# Side-chain choices in a minibinder against an AraC-like domain

A tryptophan, set on a strand between a pair of arginines and a glutamate, was the landmark of this site on a bacterial AraC-like ligand binding domain-containing protein. Nearby loops added histidines and a proline. All structures and binding effects described here were computed, and none was measured.

Target sequence: MNKIDFKTFEREALASGHDEALERRWEPNSQQGTHSHPFDAEAVVVQGEMWLTCKGTTRHLLPGDTFTLERGELHEERYGPVGATYWVARRNAVKREQGASTPDEKSVL

Starting minibinder, 71 residues: NRFLRLLARYGFLNGEESQYAMALAMSRREKERFLRDLQETLREDGSRMSQTDRNQAEDMIAYFEYKLREQ

This is the structural model for those sequences.
């Protein structure tokens, strides 16, 4: 329920152990064919609408709706006539080439 | 545009094509070249790319890096 502040979403994501949080905007009527990611993703739609198809089931996602994709989970996406924006928190699989840390100054164990 | 021409060269005409299916059809050398071309395009043309195209390029890069590491 973080519809007014990406910064709060980011702070909470990092505090819960995600490695990064991003705002992603998608243009009207765009599509991505079947693919997967090497990281876990937990997201909330904040503007527009999208359709997420995973394991043969398509969900229609509106502002406030959340979705989660596990590492390696095949999916595809369609974005509506006004596009969509979601905020996503990612937990990376262990990757040797993303060694740069982005520590929050106030880590609370 | 440069990103779309790159995609078309490899058969990704409008983003609908399954990246999973296409990766199965590509040799290791073809995947390496595609990955390099994606990275160069994003680096050199990224400020001129739409948000959607940047997102797609980044997602493809991550996917193909993973597939190449598998092998």

Binder helix 4 ran from target R24 through E27, a stretch that includes the tryptophan, W26, toward target H37 and P38. Binder helix 2 met target T34, H35 and L74. Each mutant of the binder was made from, and compared with, the current lead, meaning the best design up to that point.

## 1. Y63R+Y66N

With Y63R+Y66N in helix 4, predicted binding was far weaker. Binder Y66 had rested on target P38, while Y63 only grazed target S36. The mutant could not be placed reliably. Losing an aromatic ring against proline was a plausible cost, though either mutation could have been responsible.

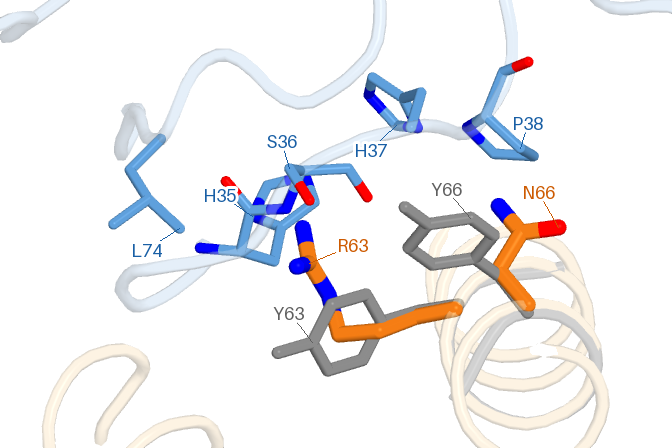
Y63R+Y66N overlaid on the lead's pose, with old side chains gray, new ones orange, and target residues, including S36 and P38, blue. Dashes in these pictures mark polar contacts in a single prediction; some don't hold up in repeat predictions, and the text doesn't count them.

## 2. E17Y+N55D

E17Y+N55D was predicted to diminish binding sharply, and gave no dependable pose. Binder loop residue E17 had made little contact. N55, in helix 4, had nestled against target R24 and W26 and hydrogen-bonded to the target R25 backbone. Aspartate lacks asparagine's side-chain hydrogen-bond donor, which may have mattered.

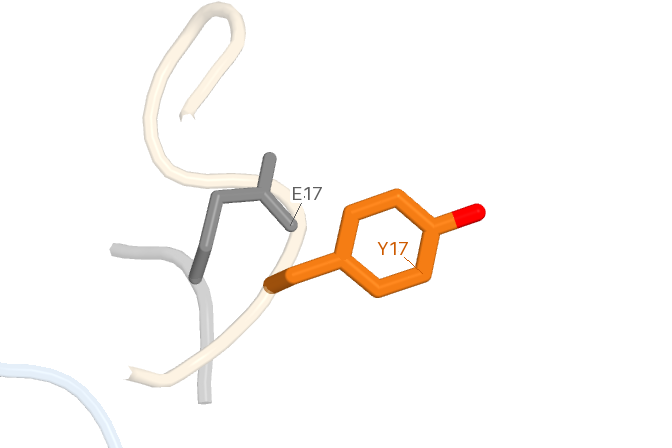
E17Y, with the mutant overlaid on the lead's pose.

## 3. S50K+Q51E

S50K+Q51E left predicted binding about the same and was not kept. Binder K50, in a loop, turned a faint contact with target E27 into a salt bridge, and E51, in helix 4, added another with its neighbor, target R25. Binder D59 and A62 lost packing, however, perhaps offsetting the gains.

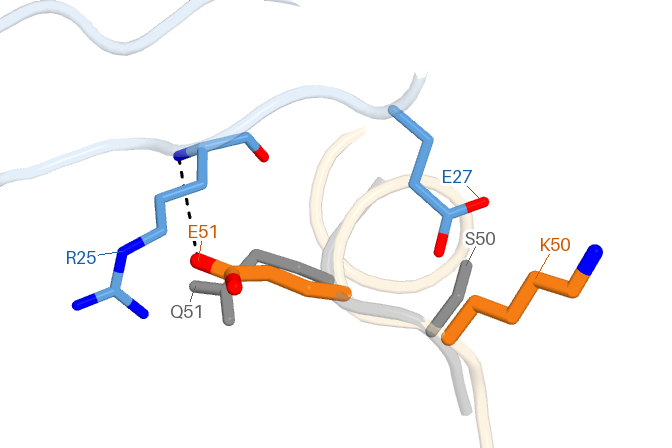
S50K+Q51E beside target R25 and E27.

## 4. Q19T

The Q19T mutant underperformed severely in silico. Binder Q19, in helix 2, had leaned on target H35 and shared a backbone hydrogen bond with target T34. Threonine branches close to the backbone and may have disturbed that pairing, but no trustworthy pose emerged to show it.

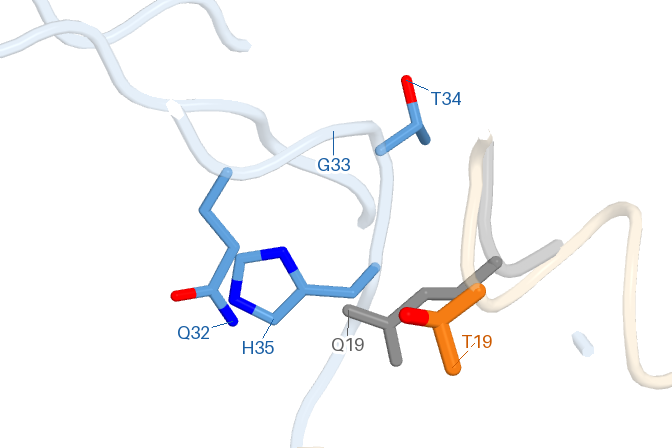
Q19T with target Q32, G33, T34 and H35.

## 5. Y63N

Y63N made no appreciable difference to predicted binding, so the starting design remained the current lead. Tyrosine had skimmed target S36, and asparagine skimmed target S36 and P38. The ring appeared dispensable here.

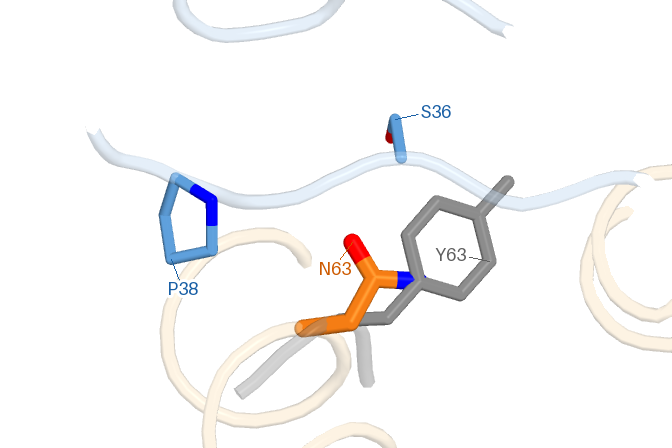
Y63N near target S36 and P38.

## 6. R69L

R69L was predicted to bind more tightly and became the current lead. Near the end of binder helix 4, arginine had brushed target K95, whereas leucine brushed target R96. Removing a positive charge near these basic residues may have eased repulsion, although such faint contacts were thin evidence.

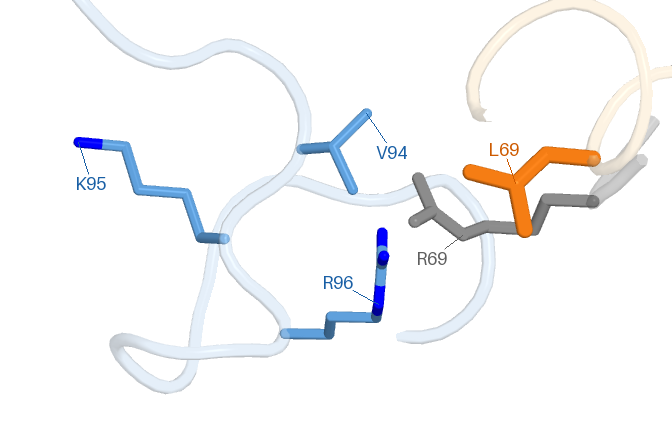
R69L alongside target V94, K95 and R96.

## 7. D59Q+Y63Q

Predicted binding was much weaker for D59Q+Y63Q, whose placement was uncertain. In the current lead, binder D59 formed a salt bridge with target R24 and a hydrogen bond with target Q32, while Y63 lay against target H35 and S36. Since position 63 had tolerated an amide, losing the charge at 59 seemed the likelier cause.

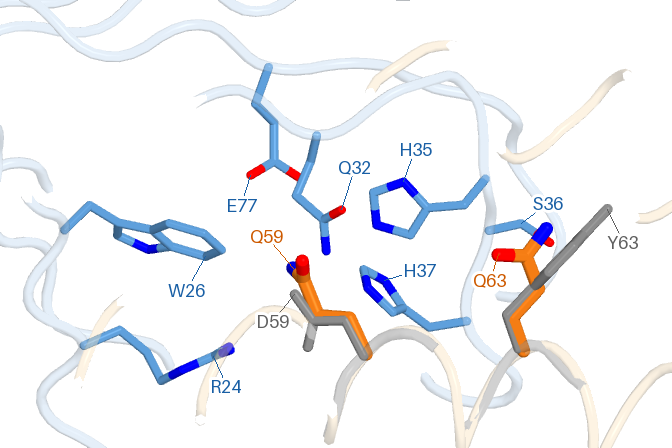
D59Q+Y63Q overlaid on the lead's pose, near target R24, Q32, H35 and S36.

## 8. Y66I

Y66I underperformed the current lead in silico. Tyrosine had spanned target P38 and G72; isoleucine kept only P38, and the binder shifted. A compact, branched side chain apparently could not replace a broad ring.

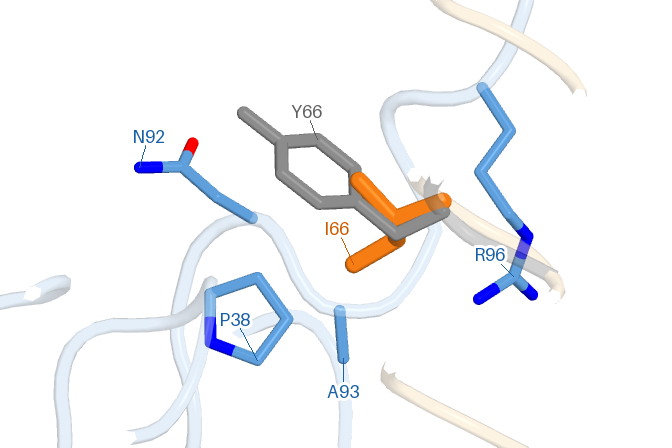
Y66I near target P38, A93 and R96, with the old binder overlaid on the new pose.

## 9. M22R+Q56I

M22R+Q56I was predicted to boost binding greatly, and both mutations were carried forward. Binder Q56, in helix 4, had hardly reached the target, but isoleucine settled against target W26 and Q32. Binder T52 also gained a hydrogen bond to target S30. Position 22, in helix 2, made no lasting contact in either form, so nonpolar packing on the tryptophan was the likelier explanation, though it was not isolated.

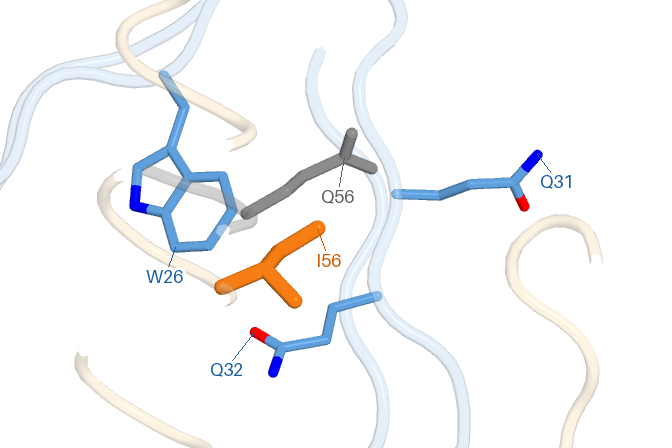
Q56I with target W26, Q31 and Q32.

## 10. E16D+Q51A

Predicted binding held steady with E16D+Q51A, which was set aside. Binder loop position 16 lost only glancing contacts. A51, like glutamine, lay against target R25 and used its backbone to hydrogen-bond to target E27, suggesting that a long side chain was unnecessary.

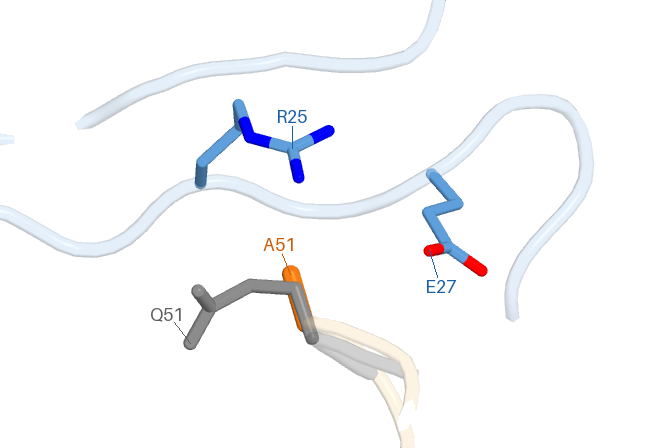
Q51A beside target R25 and E27.

## 11. N55V

N55V was predicted to bind far more weakly, and no convincing complex resulted. Asparagine had fitted against target R24 and W26 while hydrogen-bonding to the target R25 backbone. Valine, like aspartate, has no side-chain donor, which suggested that this position needed the amide.

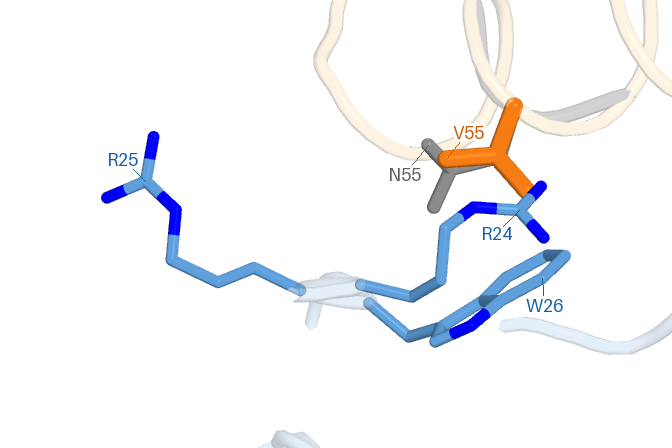
N55V overlaid on the lead's pose, with target R24, R25 and W26.

## 12. E17Y

Alone, E17Y performed about as well as the current lead in silico and was not adopted. Both side chains merely grazed target T34. Although the lead had changed since mutant 2, this pointed to N55D as the damaging half of that pair.

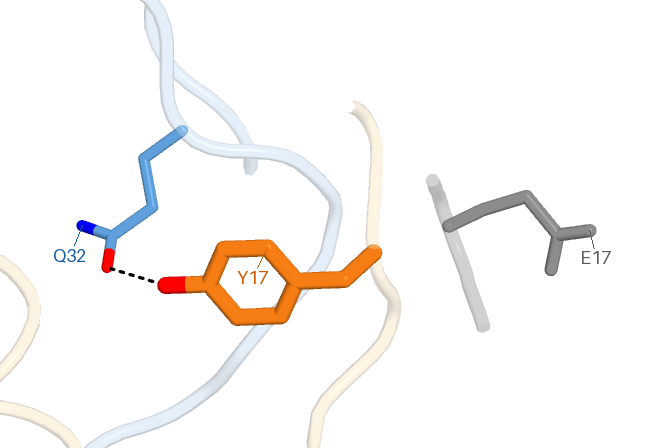
E17Y near target Q32, with the old binder overlaid on the new pose.

## 13. Q51D+T52Y

Q51D+T52Y made predicted binding far weaker. Binder T52 had tucked against target W26, E27 and S30, hydrogen-bonding to S30 and the E27 backbone. Tyrosine kept W26 but lost the S30 contacts, and D51 put negative charge near target E27. The binder moved, and its I56 left target W26. Excess bulk at 52 was a plausible cause, possibly compounded by repulsion.

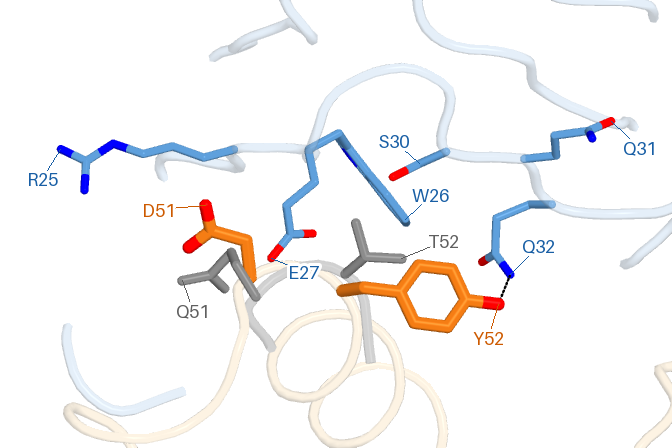
Q51D+T52Y among target R25, W26, E27 and S30.

## 14. E58V

E58V was predicted to diminish binding. Neither residue at this helix 4 position held a steady target contact, so the contacts did not explain the result. Valine's low helix propensity was one possibility.

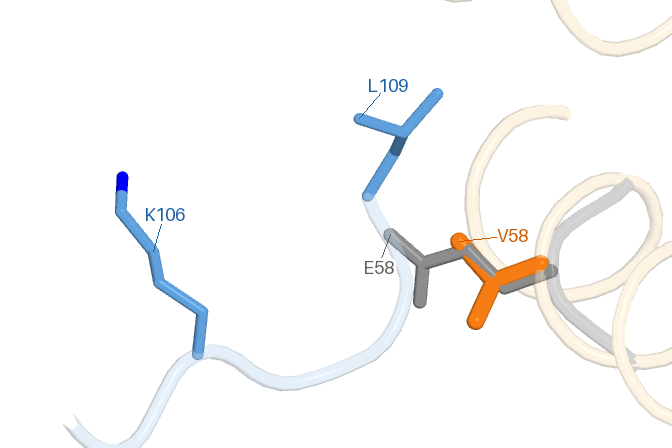
E58V with target K106 and L109.

## 15. L42S+I56W

The L42S+I56W mutant was predicted to bind more weakly. Binder W56 retained isoleucine's contact with target Q32 but lost target W26, perhaps because it was too large. Position 42 lay off the interface in helix 3, where serine might instead have loosened the binder's fold.

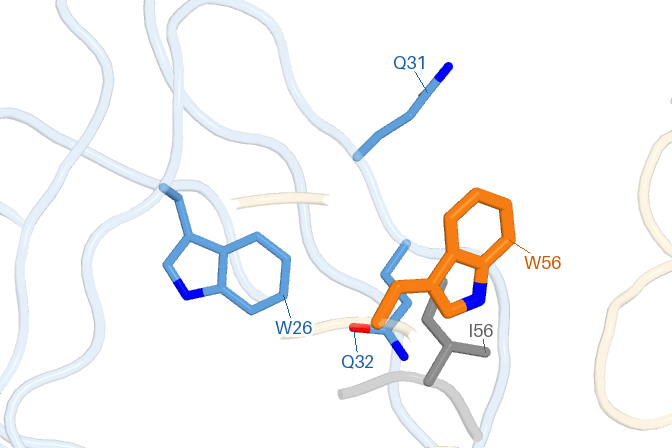
I56W beside target W26, Q31 and Q32.

## 16. E17S+Y63R

E17S+Y63R underperformed by a wide margin in silico. Contacts at both positions were marginal at most, before and after, yet the pose changed. Y63R had also appeared in mutant 1, which cast suspicion on arginine, but the contacts offered no clear mechanism.

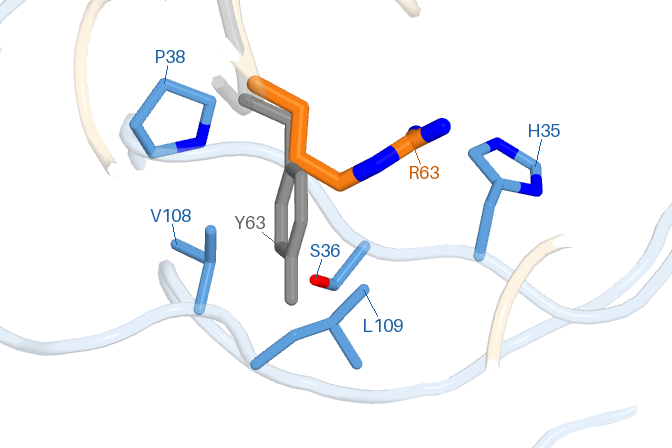
Y63R near target H35, S36 and P38.

## 17. I56V+E65R

For I56V+E65R, predicted binding was much weaker. Valine, a carbon shorter than isoleucine, scarcely reached target W26 and Q32, and binder T52 and N55 lost hydrogen bonds to target S30 and R24, respectively. Position 65 in helix 4 made no steady contact, but its charge reversal could also have contributed.

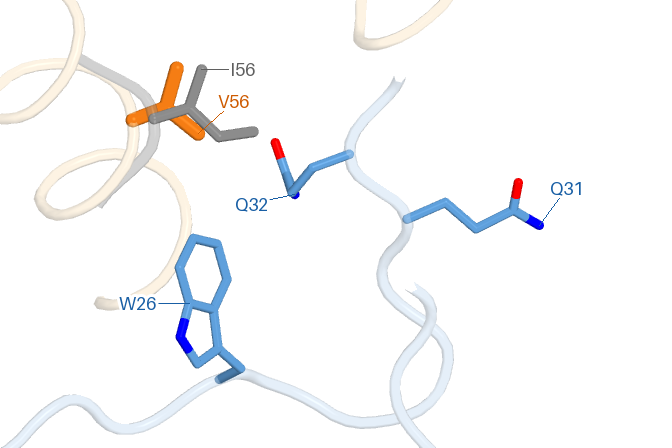
I56V with target W26, Q31 and Q32.

## 18. E16L+Y66W

E16L+Y66W outperformed the current lead in silico and replaced it. Where tyrosine had rested on target P38, tryptophan spread across target H37, P38, R71, G72 and V94. Binder L16 exchanged faint contacts for packing against target Q31, and binder Q19 engaged target Q32, T34 and H35. Either mutation could have helped by covering more surface.

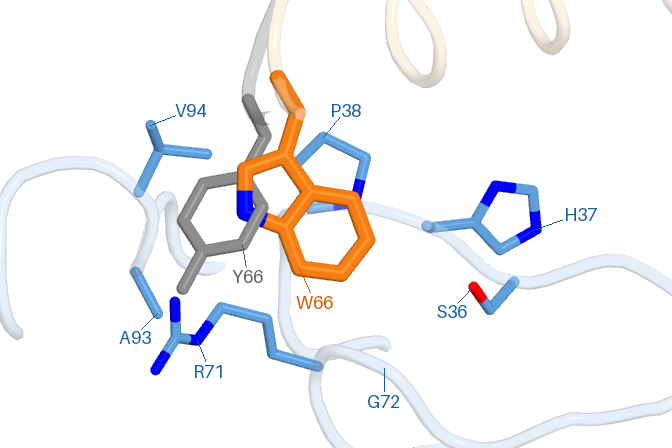
Y66W among target H37, P38, R71, G72 and V94.

## 19. L16I+Q51E

Predicted binding was essentially unchanged by L16I+Q51E, and the current lead stood. Binder I16 touched target Q31 more lightly than leucine had. E51 gained a salt bridge with target R25 but sat near target E27, so attraction and repulsion may have cancelled.

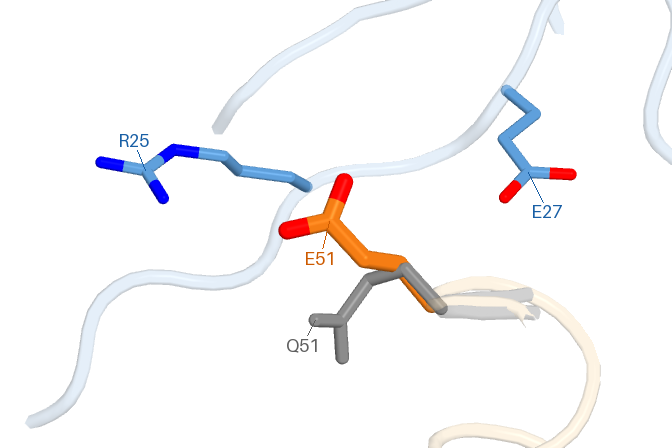
Q51E near target R25 and E27.

## What the target asked of a binder

The best design overall was mutant 18, which carried E16L+M22R+Q56I+Y66W+R69L and was predicted to bind far more tightly than the start.

Final sequence: NRFLRLLARYGFLNGLESQYARALAMSRREKERFLRDLQETLREDGSRMSQTDRNIAEDMIAYFEWKLLEQ

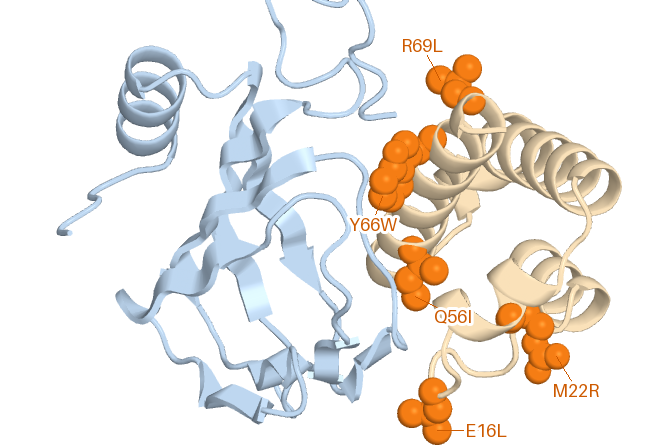
The final complex, with the target pale blue, the binder pale orange, and side chains that differ from the start as orange spheres.

The predictions favored a close fit of binder helix 4 around target W26: a small hydrogen-bonding threonine at 52, an asparagine at 55 to meet the strand's backbone, and a medium-sized nonpolar isoleucine at 56. Farther along, they favored aspartate at 59 opposite target R24, a broad aromatic ring at 66 over target P38, and leucine over arginine at 69. In helix 2, they favored keeping Q19, whose backbone, like that of binder Y20, paired with target T34. The preferences at 52, 56 and 59, and for tryptophan at 66 and leucine at 16, rested on paired mutations and were less certain.

Binder positions 17 and 51 tolerated some variation, and added salt bridges around 51 brought no predicted gain. The predictions argued against threonine at 19, valine at 55 or 58, and isoleucine at 66. More tentatively, they disfavored bulk at 52, aspartate at 55, valine or tryptophan at 56, loss of the charge at 59, and arginine at 63.